# Designing a minibinder against RlpA

The target is the probable endolytic peptidoglycan transglycosylase RlpA from an Acidobacteriota bacterium.

Target sequence: MVGIGLVLSATIPTVYAAQQVAGHPSVLDTQIGDATLYAARFEGRKTASGLIFEGDKAMAAHRTYPFGTVVRVTYLRNRRSVTVVIVDRGPYGKNRQEGAIIDLSPVAAKRLGMLRVGQARVKLEVLAWGNGKYLN

Starting minibinder: MSFFSDALGDDAPEPYKKMIEDIYREYLKSESEEEAKKATIKELKEIKEEAKKHGNFGLYNDLKYYLKKLEKIVLK

Structure prediction before any mutation:
């Protein structure tokens, strides 16, 4: 078995491809739309996932992503990003009709630089699906 | 005491009752009660299809089940 040159047959392209996969998480889904800000009245209320809403945690609402889904949110105007976890459902009604796809906690909105304006055009990138079960 | 929560009774857990009532409350801000009920059903159907597209079949099947009852009450 001197021909165990499998190590010797590894080429630069093979190692490079392995590093590329290992170093870059897959984007599982992408959406573009508007982000809105959670209203202050939601602080301390139970979300649809069972978790208590905390405006100083990177929490978000989405109509259909499973609870526990990890999403990178990018504000298209300034290219800043934040990673949030989907813990709640929404937005609904008029905000939905006007193009809203995600409600962000105040801390997530602050990190994006959208806290003053309260609404921003964003790209969502799913980094990991949640299991969809209640998080409590 | 809310219309949708009463209509669903014990058939739906609180998170779904809250979801549906939140949608209804949003439409009540600008619509009559009767139009808000219809708009709520329409939005639930759209969210059901969004859930299917995003692979959330649990949400899809749950909304499908609740809509069968609610459509009979609101749209007939």
């Amino acid at each position: 078995m001197v021909g165990i040159g499998l190590v010797l047959s590894a080429t630069i392209p093979t190692v490079y491809a392995a590093q590329q996969v290992a170093g870059h998480p897959s984007v599982l889904d992408t959406q573009i739309g508007d982000a809105t800000l959670y209203a202050a009245r939601f602080e301390g209320r139970k979300t649809a996932s069972g978790l208590i809403f905390e405006g100083d945690k990177a929490m978000a609402a989405h109509r259909t992503y499973p609870f526990g889904t990890v999403v990178r949110v990018t504000y298209l105007r300034n290219r800043r990003s934040v990673t949030v976890v989907i813990v709640d459902r929404g937005p609904y009604g008029k905000n939905r009709q006007e193009g809203a796809i995600i409600d962000l906690s105040p801390v997530a909105a602050k990190r994006l630089g959208m806290l003053r304006v309260g609404q921003a055009r964003v790209k969502l990138e799913v980094l990991a699906w949640g299991n969809g079960k209640y998080l409590n | 005491m809310s219309f949708f929560s009463d209509a669903l009774g014990d058939d739906a857990p609180e998170p779904y009752k809250k979801m549906i009532e939140d949608i209804y409350r949003e439409y009540l801000k600008s619509e009559s009660e009767e139009e808000a009920k219809k708009a709520t059903i329409k939005e639930l159907k759209e969210i059901k299809e969004e859930a299917k597209k995003h692979g959330n079949f649990g949400l899809y099947n749950d909304l499908k089940y609740y809509l069968k009852k609610l459509e009979k009450i609101v749209l007939k």

All structures and binding outcomes here are computed predictions, not experimental measurements.

## Trial 1

The swaps M19->A, E50->K and A51->I are made together. In the starting binder, M19 in helix 2 rests against the target's Y92, while in helix 3, E50 forms a salt bridge with target R63 and A51 touches target T64.

The combination is predicted to be strongly deleterious, and the start remains the incumbent, the best design so far. The model cannot place the variant reliably. Lysine may repel R63, alanine may lose touch with Y92, or isoleucine may crowd T64, but these effects cannot be separated.

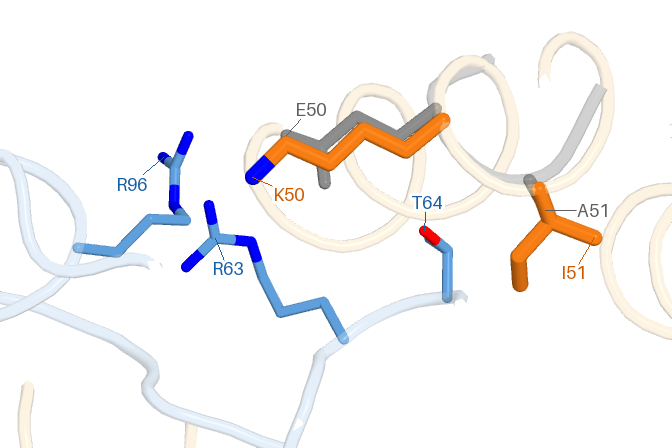
E50->K and A51->I laid onto the earlier pose near R63, T64 and R96, with old side chains gray, new ones orange and target residues blue. Each close-up shows one of several predicted models, with close polar atoms joined by dashes; the discussion ignores those that don't recur across predictions.

## Trial 2

I23->L alters a helix 2 residue that lies against the target's Y92.

The variant ranks worse and is dropped. Leucine still meets Y92, but binder H54 loses contact with target Y65. Since the two side chains are equally large and similarly hydrophobic, isoleucine's particular shape probably seats the binder better.

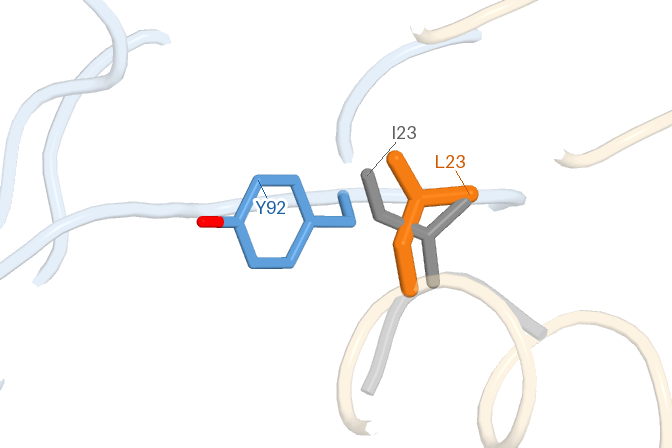
I23->L beside target Y92.

## Trial 3

This trial combines Y27->L, E46->F and E50->H. Binder Y27 in helix 2 touches target G93 and hydrogen-bonds to target Q97. In helix 3, E46 and E50 pair with the target's R96 and R63, respectively.

By the model, the variant is far less likely to bind, so the incumbent stays. No dependable complex emerges. Giving up the hydrogen bond and both salt bridges at once may be too costly, although no individual swap can be blamed.

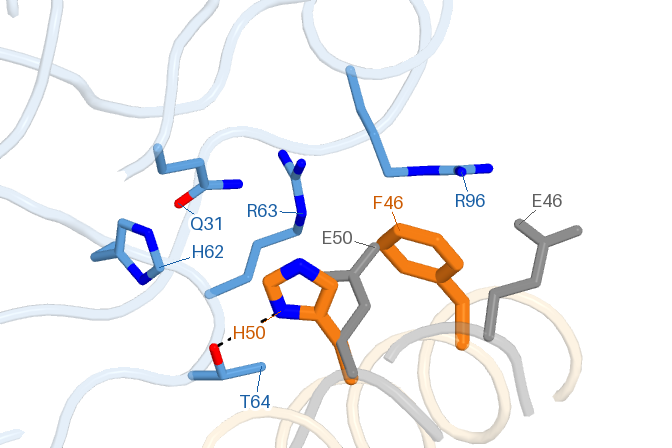
E50->H and E46->F with target Q31, H62, R63, T64 and R96.

## Trial 4

The swaps are I23->M, E50->Y and L59->E. Binder I23 contacts target Y92, E50 pairs with target R63, and L59 in helix 4 leans on target T64.

The set is predicted to weaken binding greatly and is discarded. Its placement is too uncertain to yield contacts. Replacing an acid with a bulky ring beside R63, or putting a charge beside T64, could each contribute.

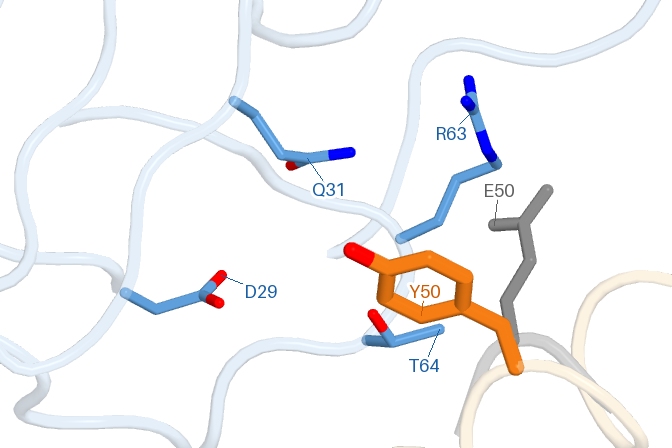
E50->Y laid onto the earlier pose, with target D29, Q31, R63 and T64.

## Trial 5

Glutamine enters through E46->Q, E50->Q and L59->Q. The binder's glutamates form salt bridges with target R96 and R63, and its leucine touches target T64.

This design is far inferior by the score, leaving the incumbent unchanged. Again the model finds no trustworthy arrangement. Glutamine keeps roughly the shape of glutamate without its charge, so weaker attraction to the arginines is a plausible cause. The swap at 59 cannot be judged separately here.

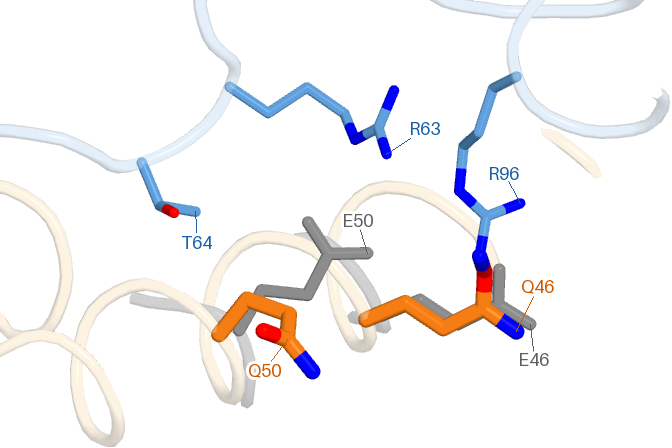
E50->Q and E46->Q near target R63, T64 and R96.

## Trial 6

E26->T changes a helix 2 residue that sits against the target's G93.

The swap is predicted to be deleterious and is not kept. Threonine retains the G93 contact, so the contacts do not explain the loss. Its shorter reach or lower helix propensity might matter.

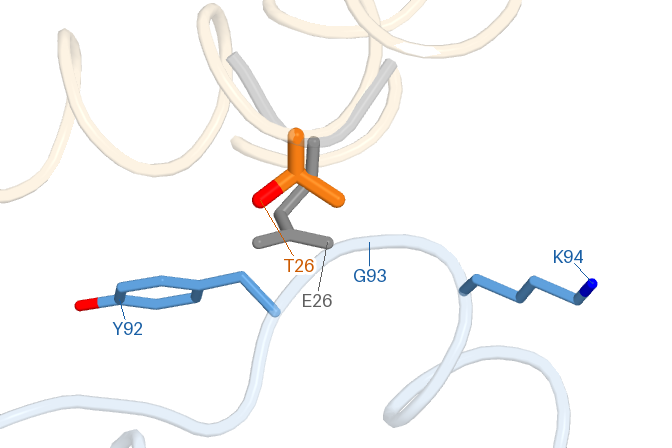
E26->T alongside target Y92, G93 and K94.

## Trial 7

S32->G, E46->V and L59->Q are tried together. Binder S32 lies in a loop without persistent target contact, E46 forms a salt bridge with target R96, and L59 rests on target T64.

The variant ranks better and becomes the incumbent, with all three swaps carried forward. G32 remains off the interface, and V46 only grazes R96, so that salt bridge is dispensable in this combination. Q59 keeps the T64 contact and adds a hydrogen bond to the backbone of target R63. That bond, which leucine's side chain cannot make, is a plausible source of the gain, though this trial does not isolate it. L59->Q was also present in trial 5, showing how a failed combination can say little about one member.

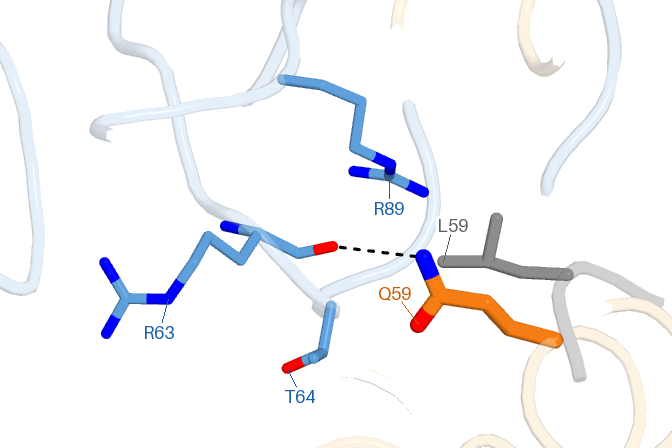
L59->Q with target R63, T64 and R89.

## Trial 8

I20->M replaces a helix 2 residue that has no lasting contact with the target.

Methionine is predicted to be beneficial, and the variant takes over as incumbent. M20 makes no regular target contact either, but its neighbor M19 now reaches target R89. The effect is presumably indirect, perhaps an adjustment in how the binder's helices fit together.

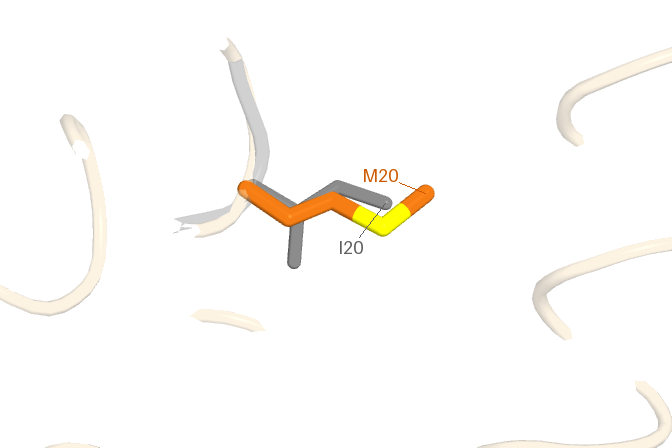
I20->M, with no target residue close enough to be drawn.

## Trial 9

The swap is P15->H in helix 2. In the incumbent, this proline touches the target's F67.

The change is predicted to strengthen binding and joins the incumbent. H15 lies against target A48 and Y134 and hydrogen-bonds to Y134. Histidine offers both a flat ring and polar nitrogens, which probably suits a tyrosine partner.

Other contacts rearrange as well. Binder E26 gains target G93 and K94, and E50 gains target T64. Meanwhile binder K18, M19 and Y27 lose the target's A48, R89 and G93, respectively.

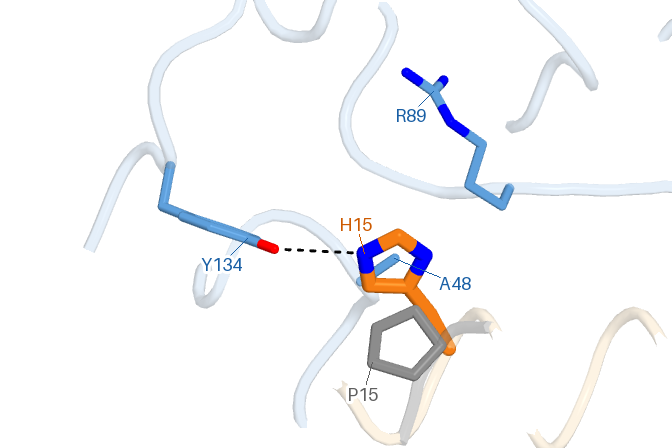
P15->H with target A48, R89 and Y134, the old binder laid onto the new pose.

## Trial 10

Q59->L restores the original helix 4 residue. The binder's glutamine touches target T64 and hydrogen-bonds to the backbone of target R63.

The reversion ranks far worse, so Q59 stays. Leucine keeps the T64 contact but loses the backbone bond, and binder H15 loses its bond to target Y134. New hydrogen bonds from binder Y27 to target Q97 and from binder E43 to the target's G93 backbone do not compensate. This isolated swap supports a real role for glutamine in the predictions, probably through its amide.

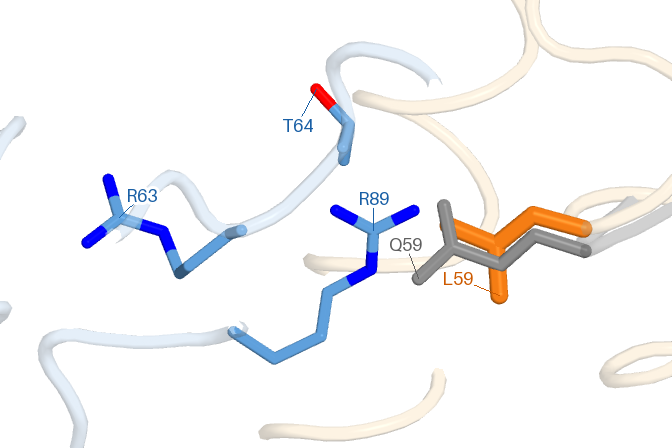
Q59->L near target R63, T64 and R89.

## Trial 11

Here the swaps are I23->V, E43->Q and Q59->E. Binder I23 meets target Y92, E43 in helix 3 lies along target R96 in a salt bridge, and Q59 engages the target's R63 backbone and T64.

The model rates this variant much less likely to bind, and it is set aside. No reliable binding geometry is found. The swaps shorten a hydrophobic side chain, remove a charge and replace a hydrogen-bond donor, any of which could be responsible.

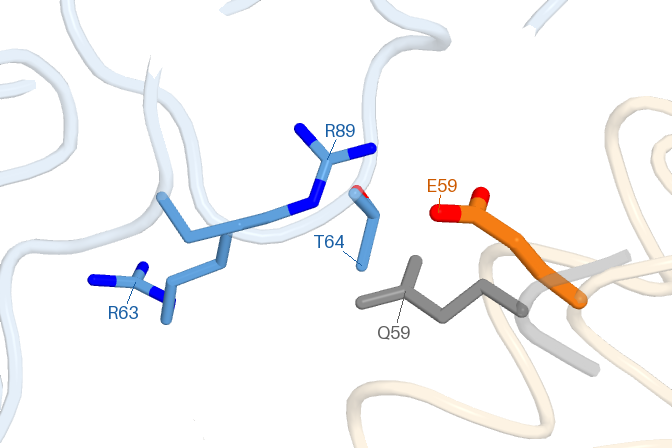
Q59->E laid onto the earlier pose, with target R63, T64 and R89.

## Trial 12

Q59->E is now made alone, again replacing the binder's amide beside target R63 and T64.

It is predicted to be strongly deleterious, and the incumbent holds. E59 forms a salt bridge with target R89 but gives up both R63 and T64. Binder E26 also loses target K94, and H54 loses target W129, while some other contacts appear. A charged carboxylate cannot donate a hydrogen bond to a backbone carbonyl, and the new salt bridge apparently fails to replace what glutamine provides.

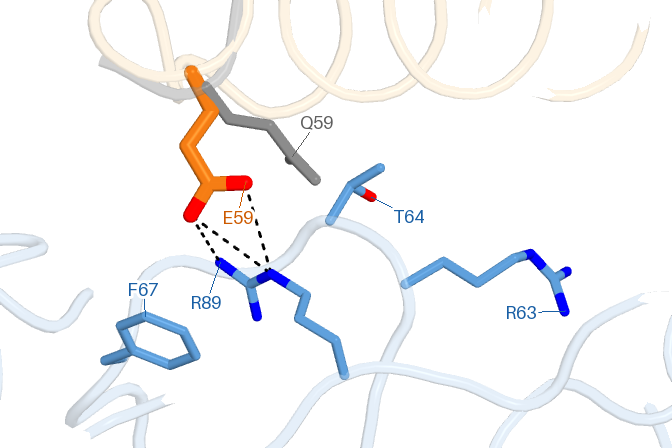
Q59->E with target R63, T64, F67 and R89.

## Trial 13

E43->N replaces the helix 3 glutamate that lies against the target's R96 and forms a salt bridge with it.

The result is far inferior by the score and is rejected. The model cannot settle on a bound arrangement. Asparagine is shorter and uncharged, and the glutamine in trial 11 also lacks the charge. Both results fit a need for an acid opposite R96, especially now that E46 is gone.

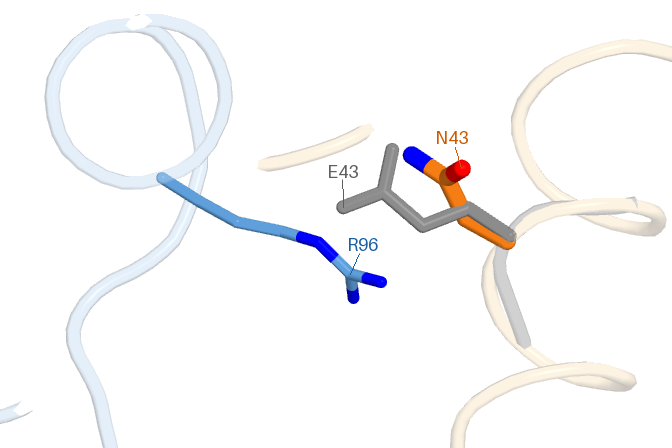
E43->N laid onto the earlier pose beside target R96.

## Trial 14

M19->F, E26->D and Y27->F all fall in helix 2. Binder M19 contacts target Y92, E26 lies against target G93 and K94, and Y27 only brushes target Q97.

Together they are predicted to weaken binding sharply, and none is retained. F19 touches both R89 and Y92 on the target, D26 has no consistent partner, and F27 just skims G93. Despite some gains elsewhere, binder H15 loses its bond to target Y134, and D22 and E50 lose target Y92 and T64. Like threonine in trial 6, aspartate is shorter and less helix-favoring than glutamate, but its share of the loss is unknown.

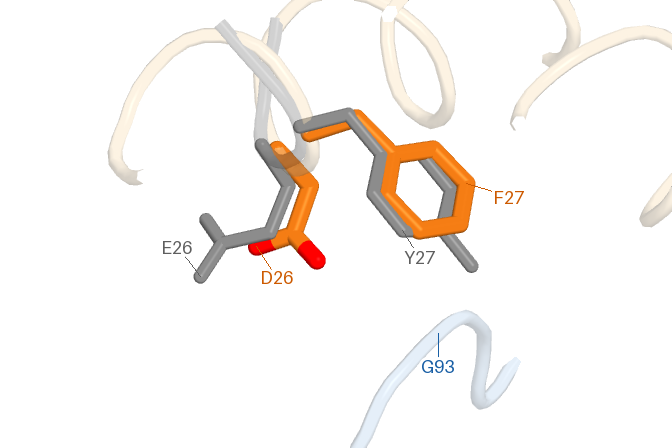
E26->D and Y27->F with target G93, the old binder laid onto the new pose.

## Trial 15

Q59->R puts a long, positive side chain where the binder's glutamine meets the target's R63 backbone and T64.

This variant ranks far below the incumbent and is not adopted. R59 keeps both interactions and adds a hydrogen bond to target N136, but it also presses against the like-charged target R89. The binder shifts: E50 regains its salt bridge with R63, while H15 loses its bond to Y134, and D22 and E26 lose target Y92 and G93. The backbone bond alone therefore seems insufficient, and size and charge probably matter too.

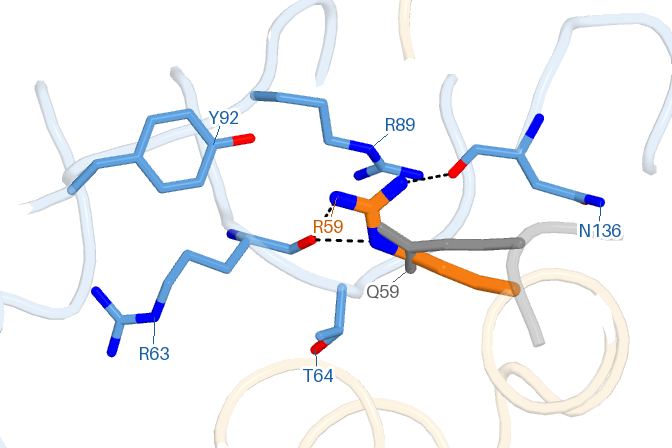
Q59->R among target R63, T64, R89, Y92 and N136.

## Trial 16

N56->D changes the binder loop between helices 3 and 4. The asparagine hydrogen-bonds to the backbone of target T64 and touches target P66.

The swap is predicted to be highly deleterious, so the incumbent stands. No credible complex is obtained. Aspartate has nearly the same shape, which suggests that the site needs the amide's hydrogen-bond donor or tolerates a charge poorly.

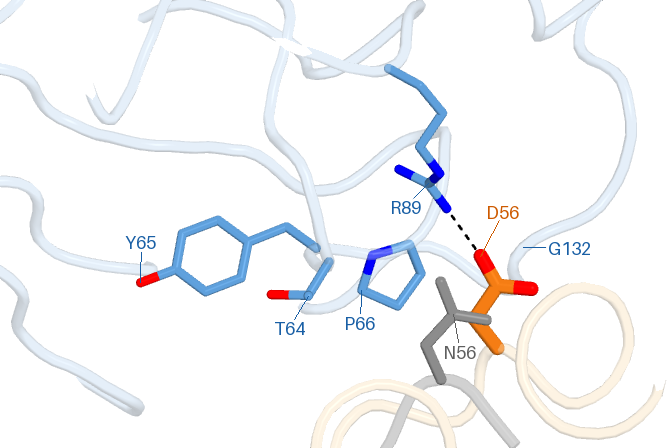
N56->D with target T64, Y65, P66, R89 and G132.

## What the predictions favor

The best design is the incumbent from trial 9, carrying P15->H, I20->M, S32->G, E46->V and L59->Q. It ranks far better than the start, and its interface is predicted with confidence.

Final minibinder: MSFFSDALGDDAPEHYKKMMEDIYREYLKSEGEEEAKKATIKELKVIKEEAKKHGNFGQYNDLKYYLKKLEKIVLK

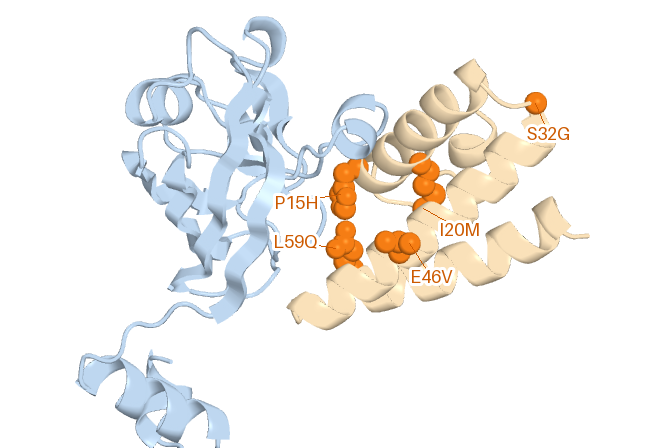
The final complex, with the target pale blue, the binder pale orange and side chains that differ from the start shown as orange spheres.

Along the target's R63 to P66 loop, the predictions favor neutral amides that can hydrogen-bond to the backbone: asparagine at binder position 56 and glutamine at 59. Binder E50, A51 and H54 also surround target T64, with H54 bonding to it and touching target Y65 and W129. Every variant that replaces E50 ranks far worse, but it is never changed alone, and its salt bridge is absent from the final model.

Target Y92 is covered by binder M19, D22, I23 and I47, with isoleucine preferred over leucine at 23. The model also favors glutamate at 43 opposite target R96, glutamate at 26 beside target G93 and K94, and histidine at 15 against target A48 and Y134. Methionine at 20 appears to help indirectly, while the separate effects of G32 and V46 are unknown.

The predictions argue against an acid at 56, leucine or either charge at 59, a neutral amide at 43, and shorter side chains at 26. An added salt bridge or hydrogen bond is not expected to help if it displaces the contacts that already seat the binder.